Substitutions in a nanobody against a Lactococcus lactis lysozyme

The surface covered by this nanobody was a patch of β-strands and loops on a GH25 family lysozyme from Lactococcus lactis. The strands presented mostly aromatic and aliphatic side chains, while the loops around them carried several polar and charged ones.

The target sequence, which may be one domain of the enzyme: VPSDFVFIKATEGTKYINPTWREQADQVTQANKLLGFYHFASTGNPIAEADFFISVVKDYIGKAVLVLDFEAGAINAWGNIGARQFLNRVKEKTGINPMIYMSAEVTR

The starting nanobody: QVQLVESGGGLVQAGGSLKVSCAASGRTSSFPAMAWFRQAPGKEREFVSGINVIGITRYADSVKGRFTISRDNTKNTVSLQMDSLKPEDTAVYYCAAIEIRPSSSGGMKVKRYWGQGTQVTVSS

Numbering is sequential along each chain and follows no antibody scheme. All structures and outcomes here were computed, with each effect judged by comparing predicted interfaces, and none was measured.

At the start, the nanobody's first binding loop, CDR1, rested on target Phe5 and Met99. CDR2 lay along target residues 32 to 34 and 63 to 65, CDR3 reached across Phe7 to Tyr38, Asp69 and Tyr101, and framework phenylalanines leaned on target Asp4. Each variant was made from the best design so far and compared with it.

The first variant changed Asn52 to Tyr in CDR2 and was predicted to bind far more weakly. The asparagine had sat against target Val65, and with tyrosine the nanobody could not be placed reliably. The ring may have been too large for the space.

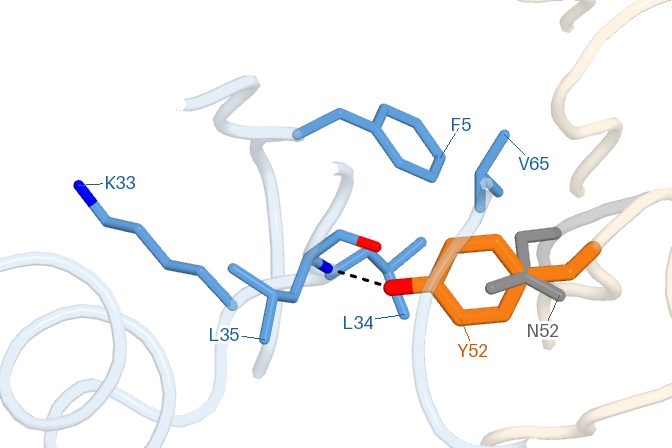
Asn52 to Tyr near target Phe5, Leu34 and Val65, with the old side chain in gray, the new one in orange and target residues in blue. Each close-up shows one of several predicted models, with close polar atoms joined by dashes; a bond that most other predictions lack is treated as absent in the text.

Changing Arg58 to Asp, also in CDR2, was predicted to be very harmful. Arginine had stretched along target Asn32, Lys33 and Leu34 and hydrogen-bonded to the Lys33 backbone. The variant had no dependable binding position, plausibly because a short, negative side chain could replace neither that reach nor that bond.

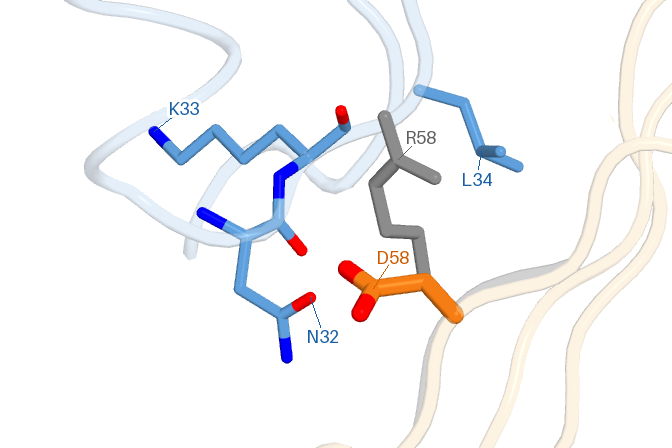
Arg58 to Asp, overlaid on the earlier pose, beside target Asn32, Lys33 and Leu34.

With Gly50 to Ile in the same loop, predicted binding was much weaker. Glycine had only grazed target Leu34, and the variant's placement was uncertain. A branched side chain may have crowded the interface or disturbed the loop. The starting design remained the best so far.

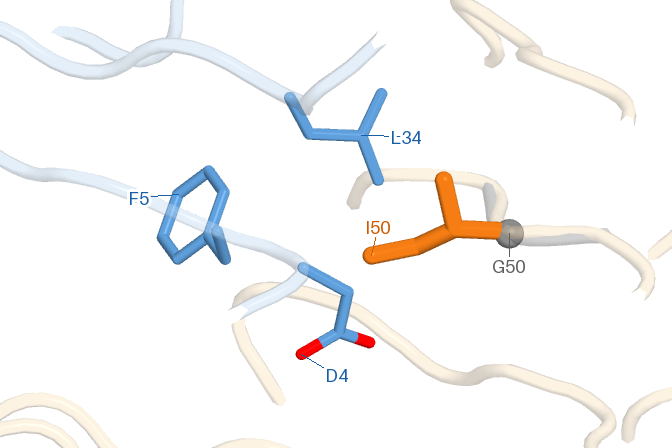
Gly50 to Ile, overlaid on the earlier pose, near target Asp4, Phe5 and Leu34.

The next variant combined Ile100 to Pro and Met108 to Leu in CDR3, and it was predicted to bind far more tightly. Proline kept the contact with target Phe7 and exchanged Val67 for Tyr101. Leucine let go of target Phe7, stayed against Tyr38, Asp69 and Tyr101, and used its backbone to hydrogen-bond to Tyr38. Elsewhere, binder Val110, Ile54 and Ile56 picked up target Phe7, Gly62 and Leu34, respectively. Less flexible residues may have settled the loop onto the aromatic rings, but neither substitution was tested alone. Both were carried forward.

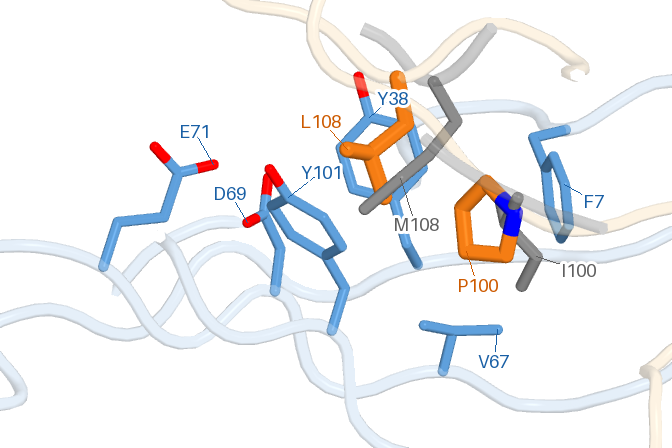
Ile100 to Pro and Met108 to Leu among target Phe7, Tyr38, Val67, Asp69 and Tyr101.

Ile51 to Val in CDR2 was predicted to be harmless, leaving binding about the same. Both residues merely brushed target Leu34, so the lost methyl group probably did little at the interface. The substitution was not kept.

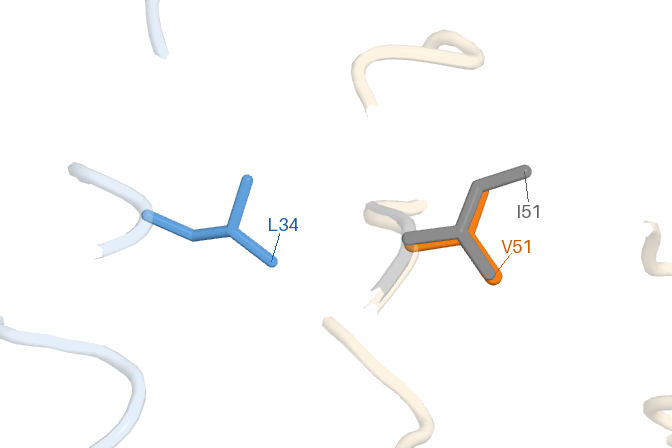
Ile51 to Val near target Leu34.

The same trimming farther along CDR2, Ile56 to Val, was predicted to be helpful. Valine touched target Leu34 and Lys63 just as isoleucine had. Nearby, binder Asn52 gained a hydrogen bond to the Lys63 backbone, while binder Ile54 lost contact with target Ala64. The smaller side chain may have let the two loops fit more closely, and this became the best design so far.

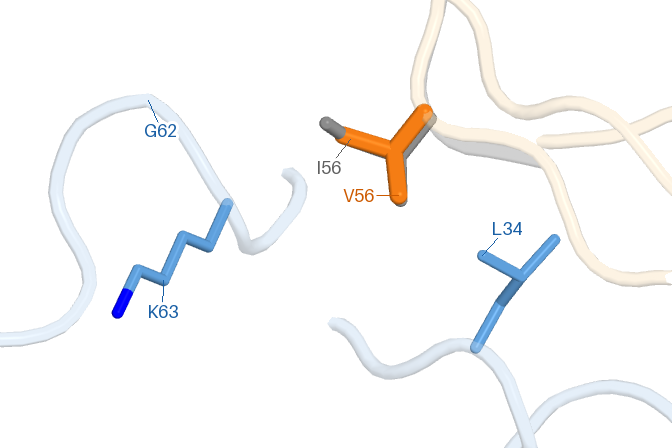
Ile56 to Val beside target Leu34, Gly62 and Lys63.

A variant with Arg58 to Leu was predicted to bind more weakly. Leucine lay against the same target residues, Asn32, Lys33 and Leu34, although binder Val56 came away from Leu34. Hydrophobic contact alone apparently fell short of what arginine's length and charged tip offered this partly polar stretch.

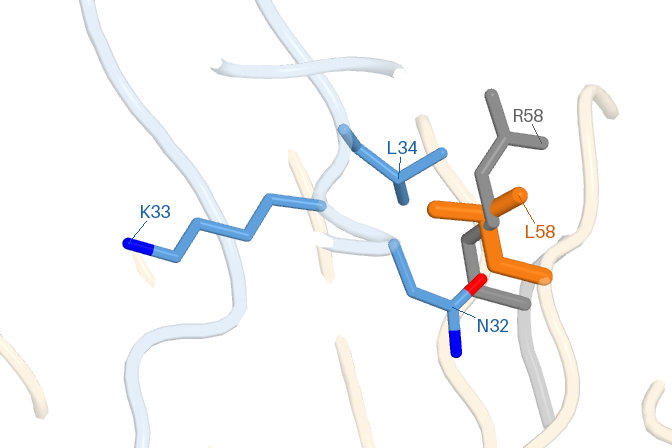
Arg58 to Leu with target Asn32, Lys33 and Leu34.

In CDR1, Phe31 to Val was predicted to be harmful. Neither side chain made more than glancing contact with target Met99, so direct contacts did not explain the result. The effect may have been indirect, since binder Asn52 lost its bond to target Lys63 as Ile54 returned to target Ala64.

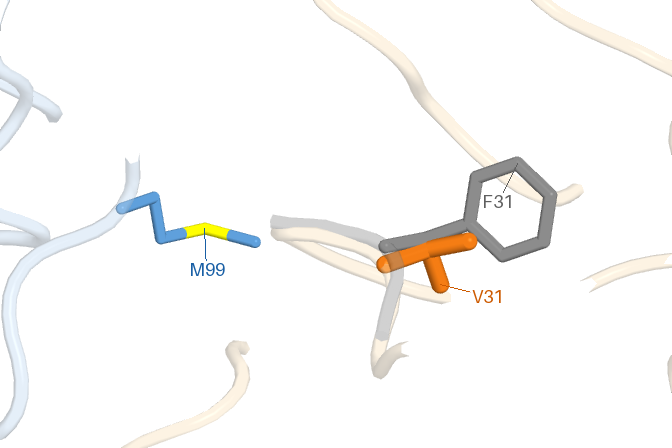
Phe31 to Val near target Met99.

Changing Pro100 to Tyr in CDR3 weakened predicted binding. Tyrosine retained target Phe7 and Tyr101, added Val67 and Met99, and hydrogen-bonded to the backbone of the target's own Ile100. Yet CDR2 again traded the bond from Asn52 for contact with target Ala64. That shift, or the loss of proline's rigidity, may have outweighed the added contacts, and proline stayed.

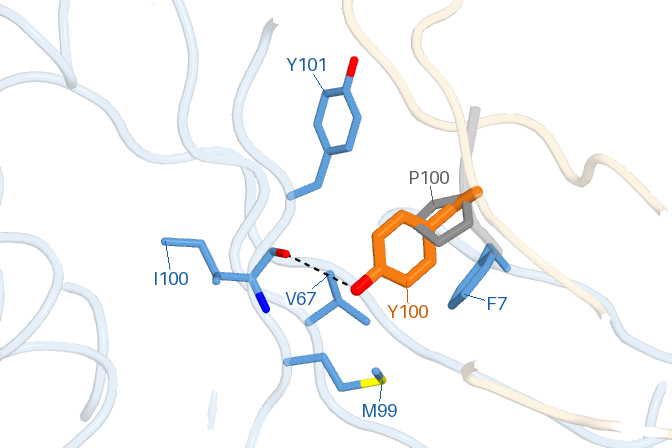
Pro100 to Tyr among target Phe7, Val67, Met99, Ile100 and Tyr101.

Leu108 to Tyr, in the same loop, was predicted to be harmful. Tyrosine left leucine's site at target Tyr38, Asp69 and Tyr101 and lay against Val6, Phe7, Ile8 and Gln24 instead. Binder Pro102 and Ser103 took over some of the vacated contacts, but Asn52 lost its bond to target Lys63 and Val110 left target Phe5. The rearrangement suggested that the ring did not fit where leucine had.

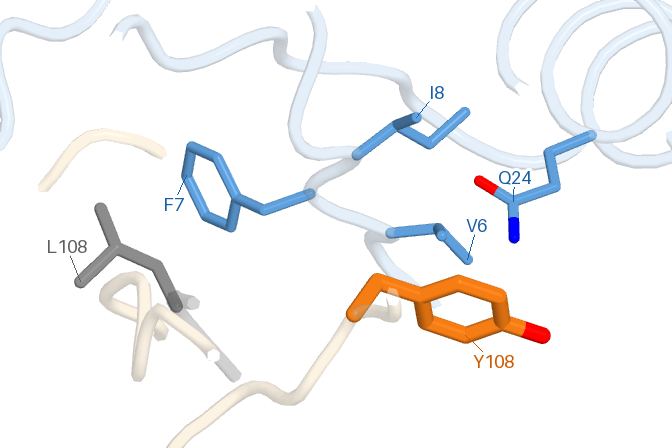
Leu108 to Tyr, with the old binder overlaid on the new pose, near target Val6, Phe7, Ile8 and Gln24.

With Ala33 to Phe in CDR1, the nanobody was predicted to bind more tightly. Alanine had reached only target Phe5, whereas the ring also met Phe7, Leu34, Leu35 and Val65, probably filling spare room over the hydrophobic strands. Binder Pro32 gained target Val65, and binder Ala35 and Phe37 closed on Phe5. In exchange, target Asp4 lost its contact with Phe37 and its salt bridge to binder Arg112, and binder Val56 left Leu34. The substitution was carried forward.

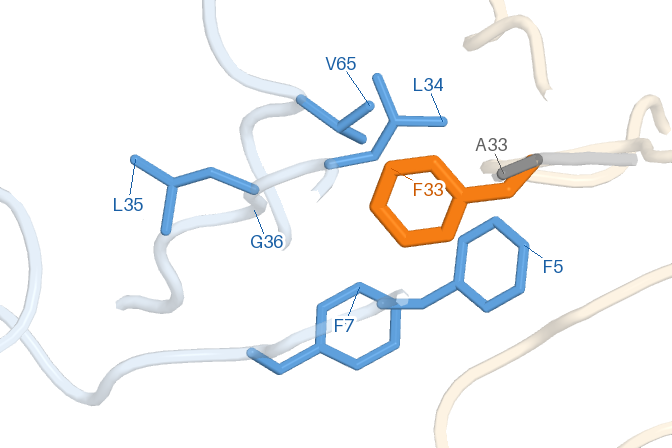
Ala33 to Phe with target Phe5, Phe7, Leu34, Leu35 and Val65.

On this background, Arg58 to Gln was predicted to be strongly harmful. The arginine now formed a salt bridge with target Asp4 and hydrogen bonds to the side chain and backbone of Asn32. Glutamine, shorter and neutral, could not supply a salt bridge, and no trustworthy arrangement of the complex emerged.

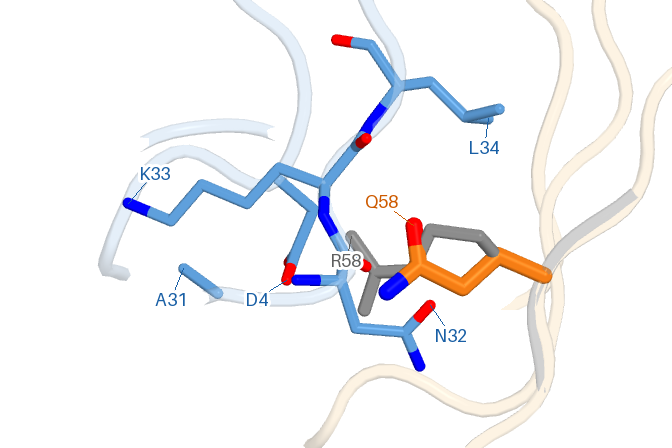
Arg58 to Gln, overlaid on the earlier pose, near target Asp4, Asn32, Lys33 and Leu34.

Pairing Pro32 to Val in CDR1 with Val53 to Ser in CDR2 gave much weaker predicted binding. Proline had touched target Phe7, Val65 and Met99, and binder Val53 had also rested on Val65. The variant could not be positioned with confidence. A looser CDR1 or a polar serine on hydrophobic surface could have been responsible, but the two effects could not be separated.

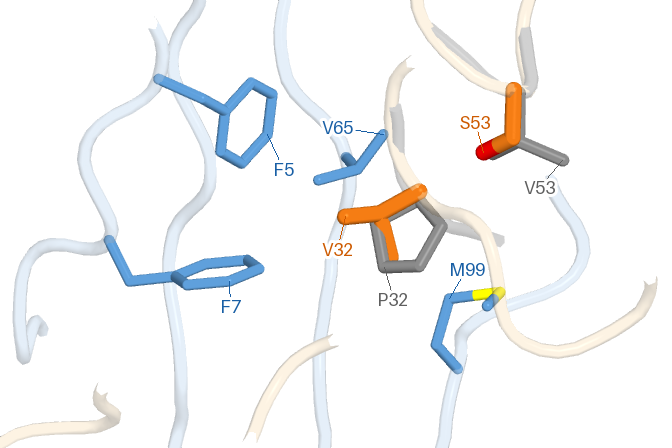
Pro32 to Val and Val53 to Ser near target Phe5, Phe7, Val65 and Met99.

Pro102 to Arg in CDR3 was predicted to be helpful. Proline had contacted only target Tyr101. Arginine kept that contact, added a hydrogen bond to it through the binder backbone, and formed salt bridges with target Asp69 and Glu71. A long, positive side chain seemed well matched to this acidic pair, and the variant became the best design so far.

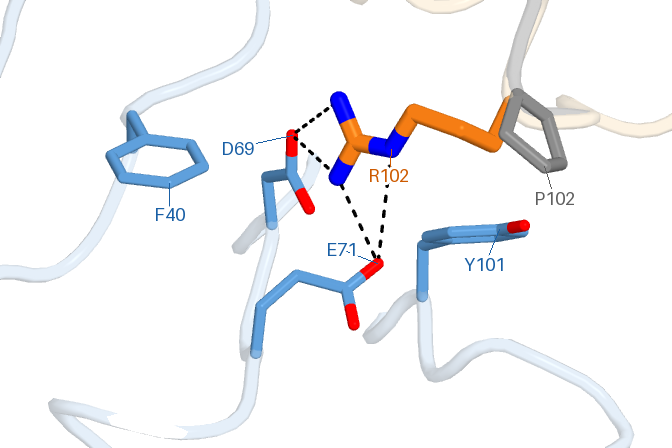
Pro102 to Arg beside target Phe40, Asp69, Glu71 and Tyr101.

Arg58 to Gln was then tried with Arg102 in place, and the variant was predicted to bind far more weakly. Glutamine touched target Leu34 and bonded to the Asn32 backbone, but lacked arginine's bonds to the Asn32 side chain and Lys33 backbone. Binder Phe33 also lost target Phe7, Leu35 and Val65, and new contacts at target Pro2 and Lys63 did not make up the difference. Arg58 may therefore have helped hold the wider interface in position.

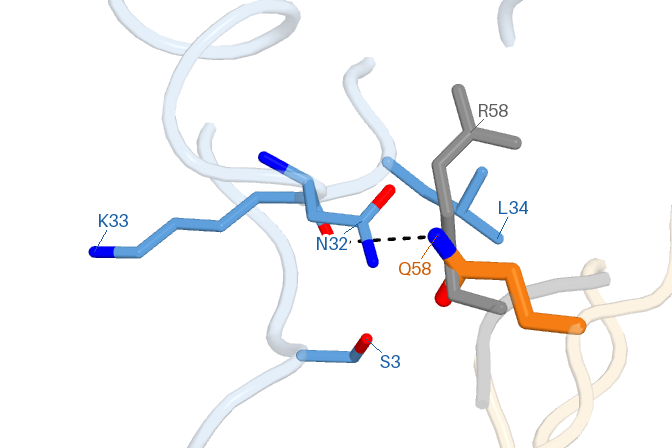
Arg58 to Gln with target Ser3, Asn32, Lys33 and Leu34.

Changing Gly107 to Arg in CDR3 was predicted to be essentially neutral. Glycine had skimmed target Tyr38, while arginine reached Lys9, a like charge that presumably offered little attraction. Binder Arg58 gained a hydrogen bond to target Asn32 as binder Tyr59 lost its own. Glycine was retained.

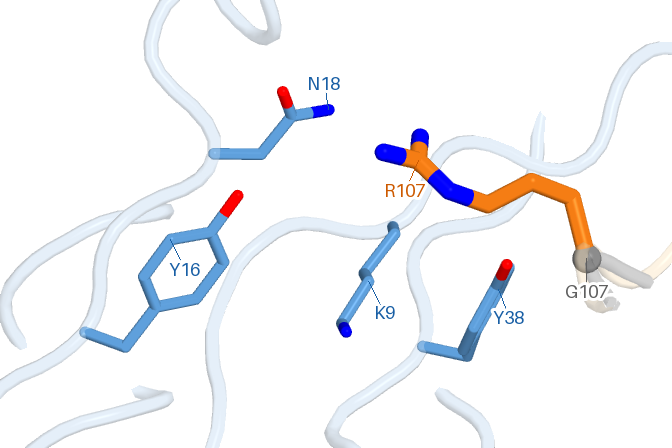
Gly107 to Arg near target Lys9, Tyr16, Asn18 and Tyr38.

In CDR1, Phe33 to Val was predicted to be very harmful. Valine held on to target Phe5 and Leu34 but no longer reached Phe7, Leu35 or Val65, and binder Ala35 and Phe37 came off Phe5. The salt bridge between binder Arg112 and target Asp4 returned, as did the contact between binder Val56 and Leu34. Covering the hydrophobic strands appeared to matter more than either.

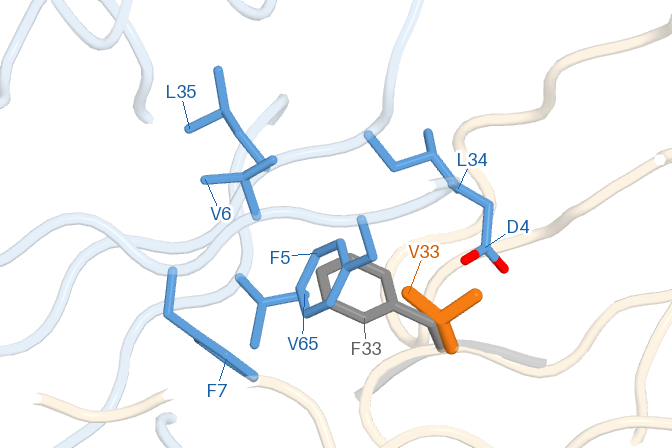
Phe33 to Val among target Phe5, Phe7, Leu34, Leu35 and Val65.

The best design overall carried Ala33 to Phe, Ile56 to Val, Ile100 to Pro, Pro102 to Arg and Met108 to Leu. Its interface was modelled with confidence, and it was predicted to bind far more tightly than the starting nanobody.

Its sequence: QVQLVESGGGLVQAGGSLKVSCAASGRTSSFPFMAWFRQAPGKEREFVSGINVIGVTRYADSVKGRFTISRDNTKNTVSLQMDSLKPEDTAVYYCAAIEPRRSSSGGLKVKRYWGQGTQVTVSS

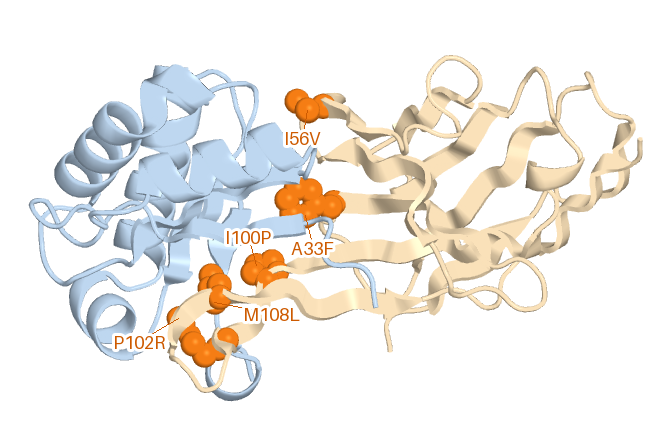
The whole final complex, with the target in pale blue, the binder in pale orange and the side chains that differ from the start as orange spheres.

For this target, the predictions favored a binder that covered the hydrophobic strands and made polar contacts on either side. At binder position 33 they favored a large aromatic side chain over target Phe5, Phe7, Leu34, Leu35 and Val65. They favored arginine at 58, along target Asn32 to Leu34, and another at 102, facing target Asp69 and Glu71. Proline at 100 and leucine at 108, as a pair, suited the aromatic surface around target Tyr38 and Tyr101, and CDR2 did best with compact residues: Gly50, Asn52 and Val56.

The predictions argued against aspartate, leucine or glutamine at binder position 58, a small side chain at 33, isoleucine at 50, and tyrosine at 52, 100 or 108. They also disfavored shrinking Phe31 to Val, or changing Pro32 to Val together with Val53 to Ser. Added bulk was favored only where it seemed to find both room and matching chemistry, as with a ring over hydrophobic surface or a positive charge beside acidic residues.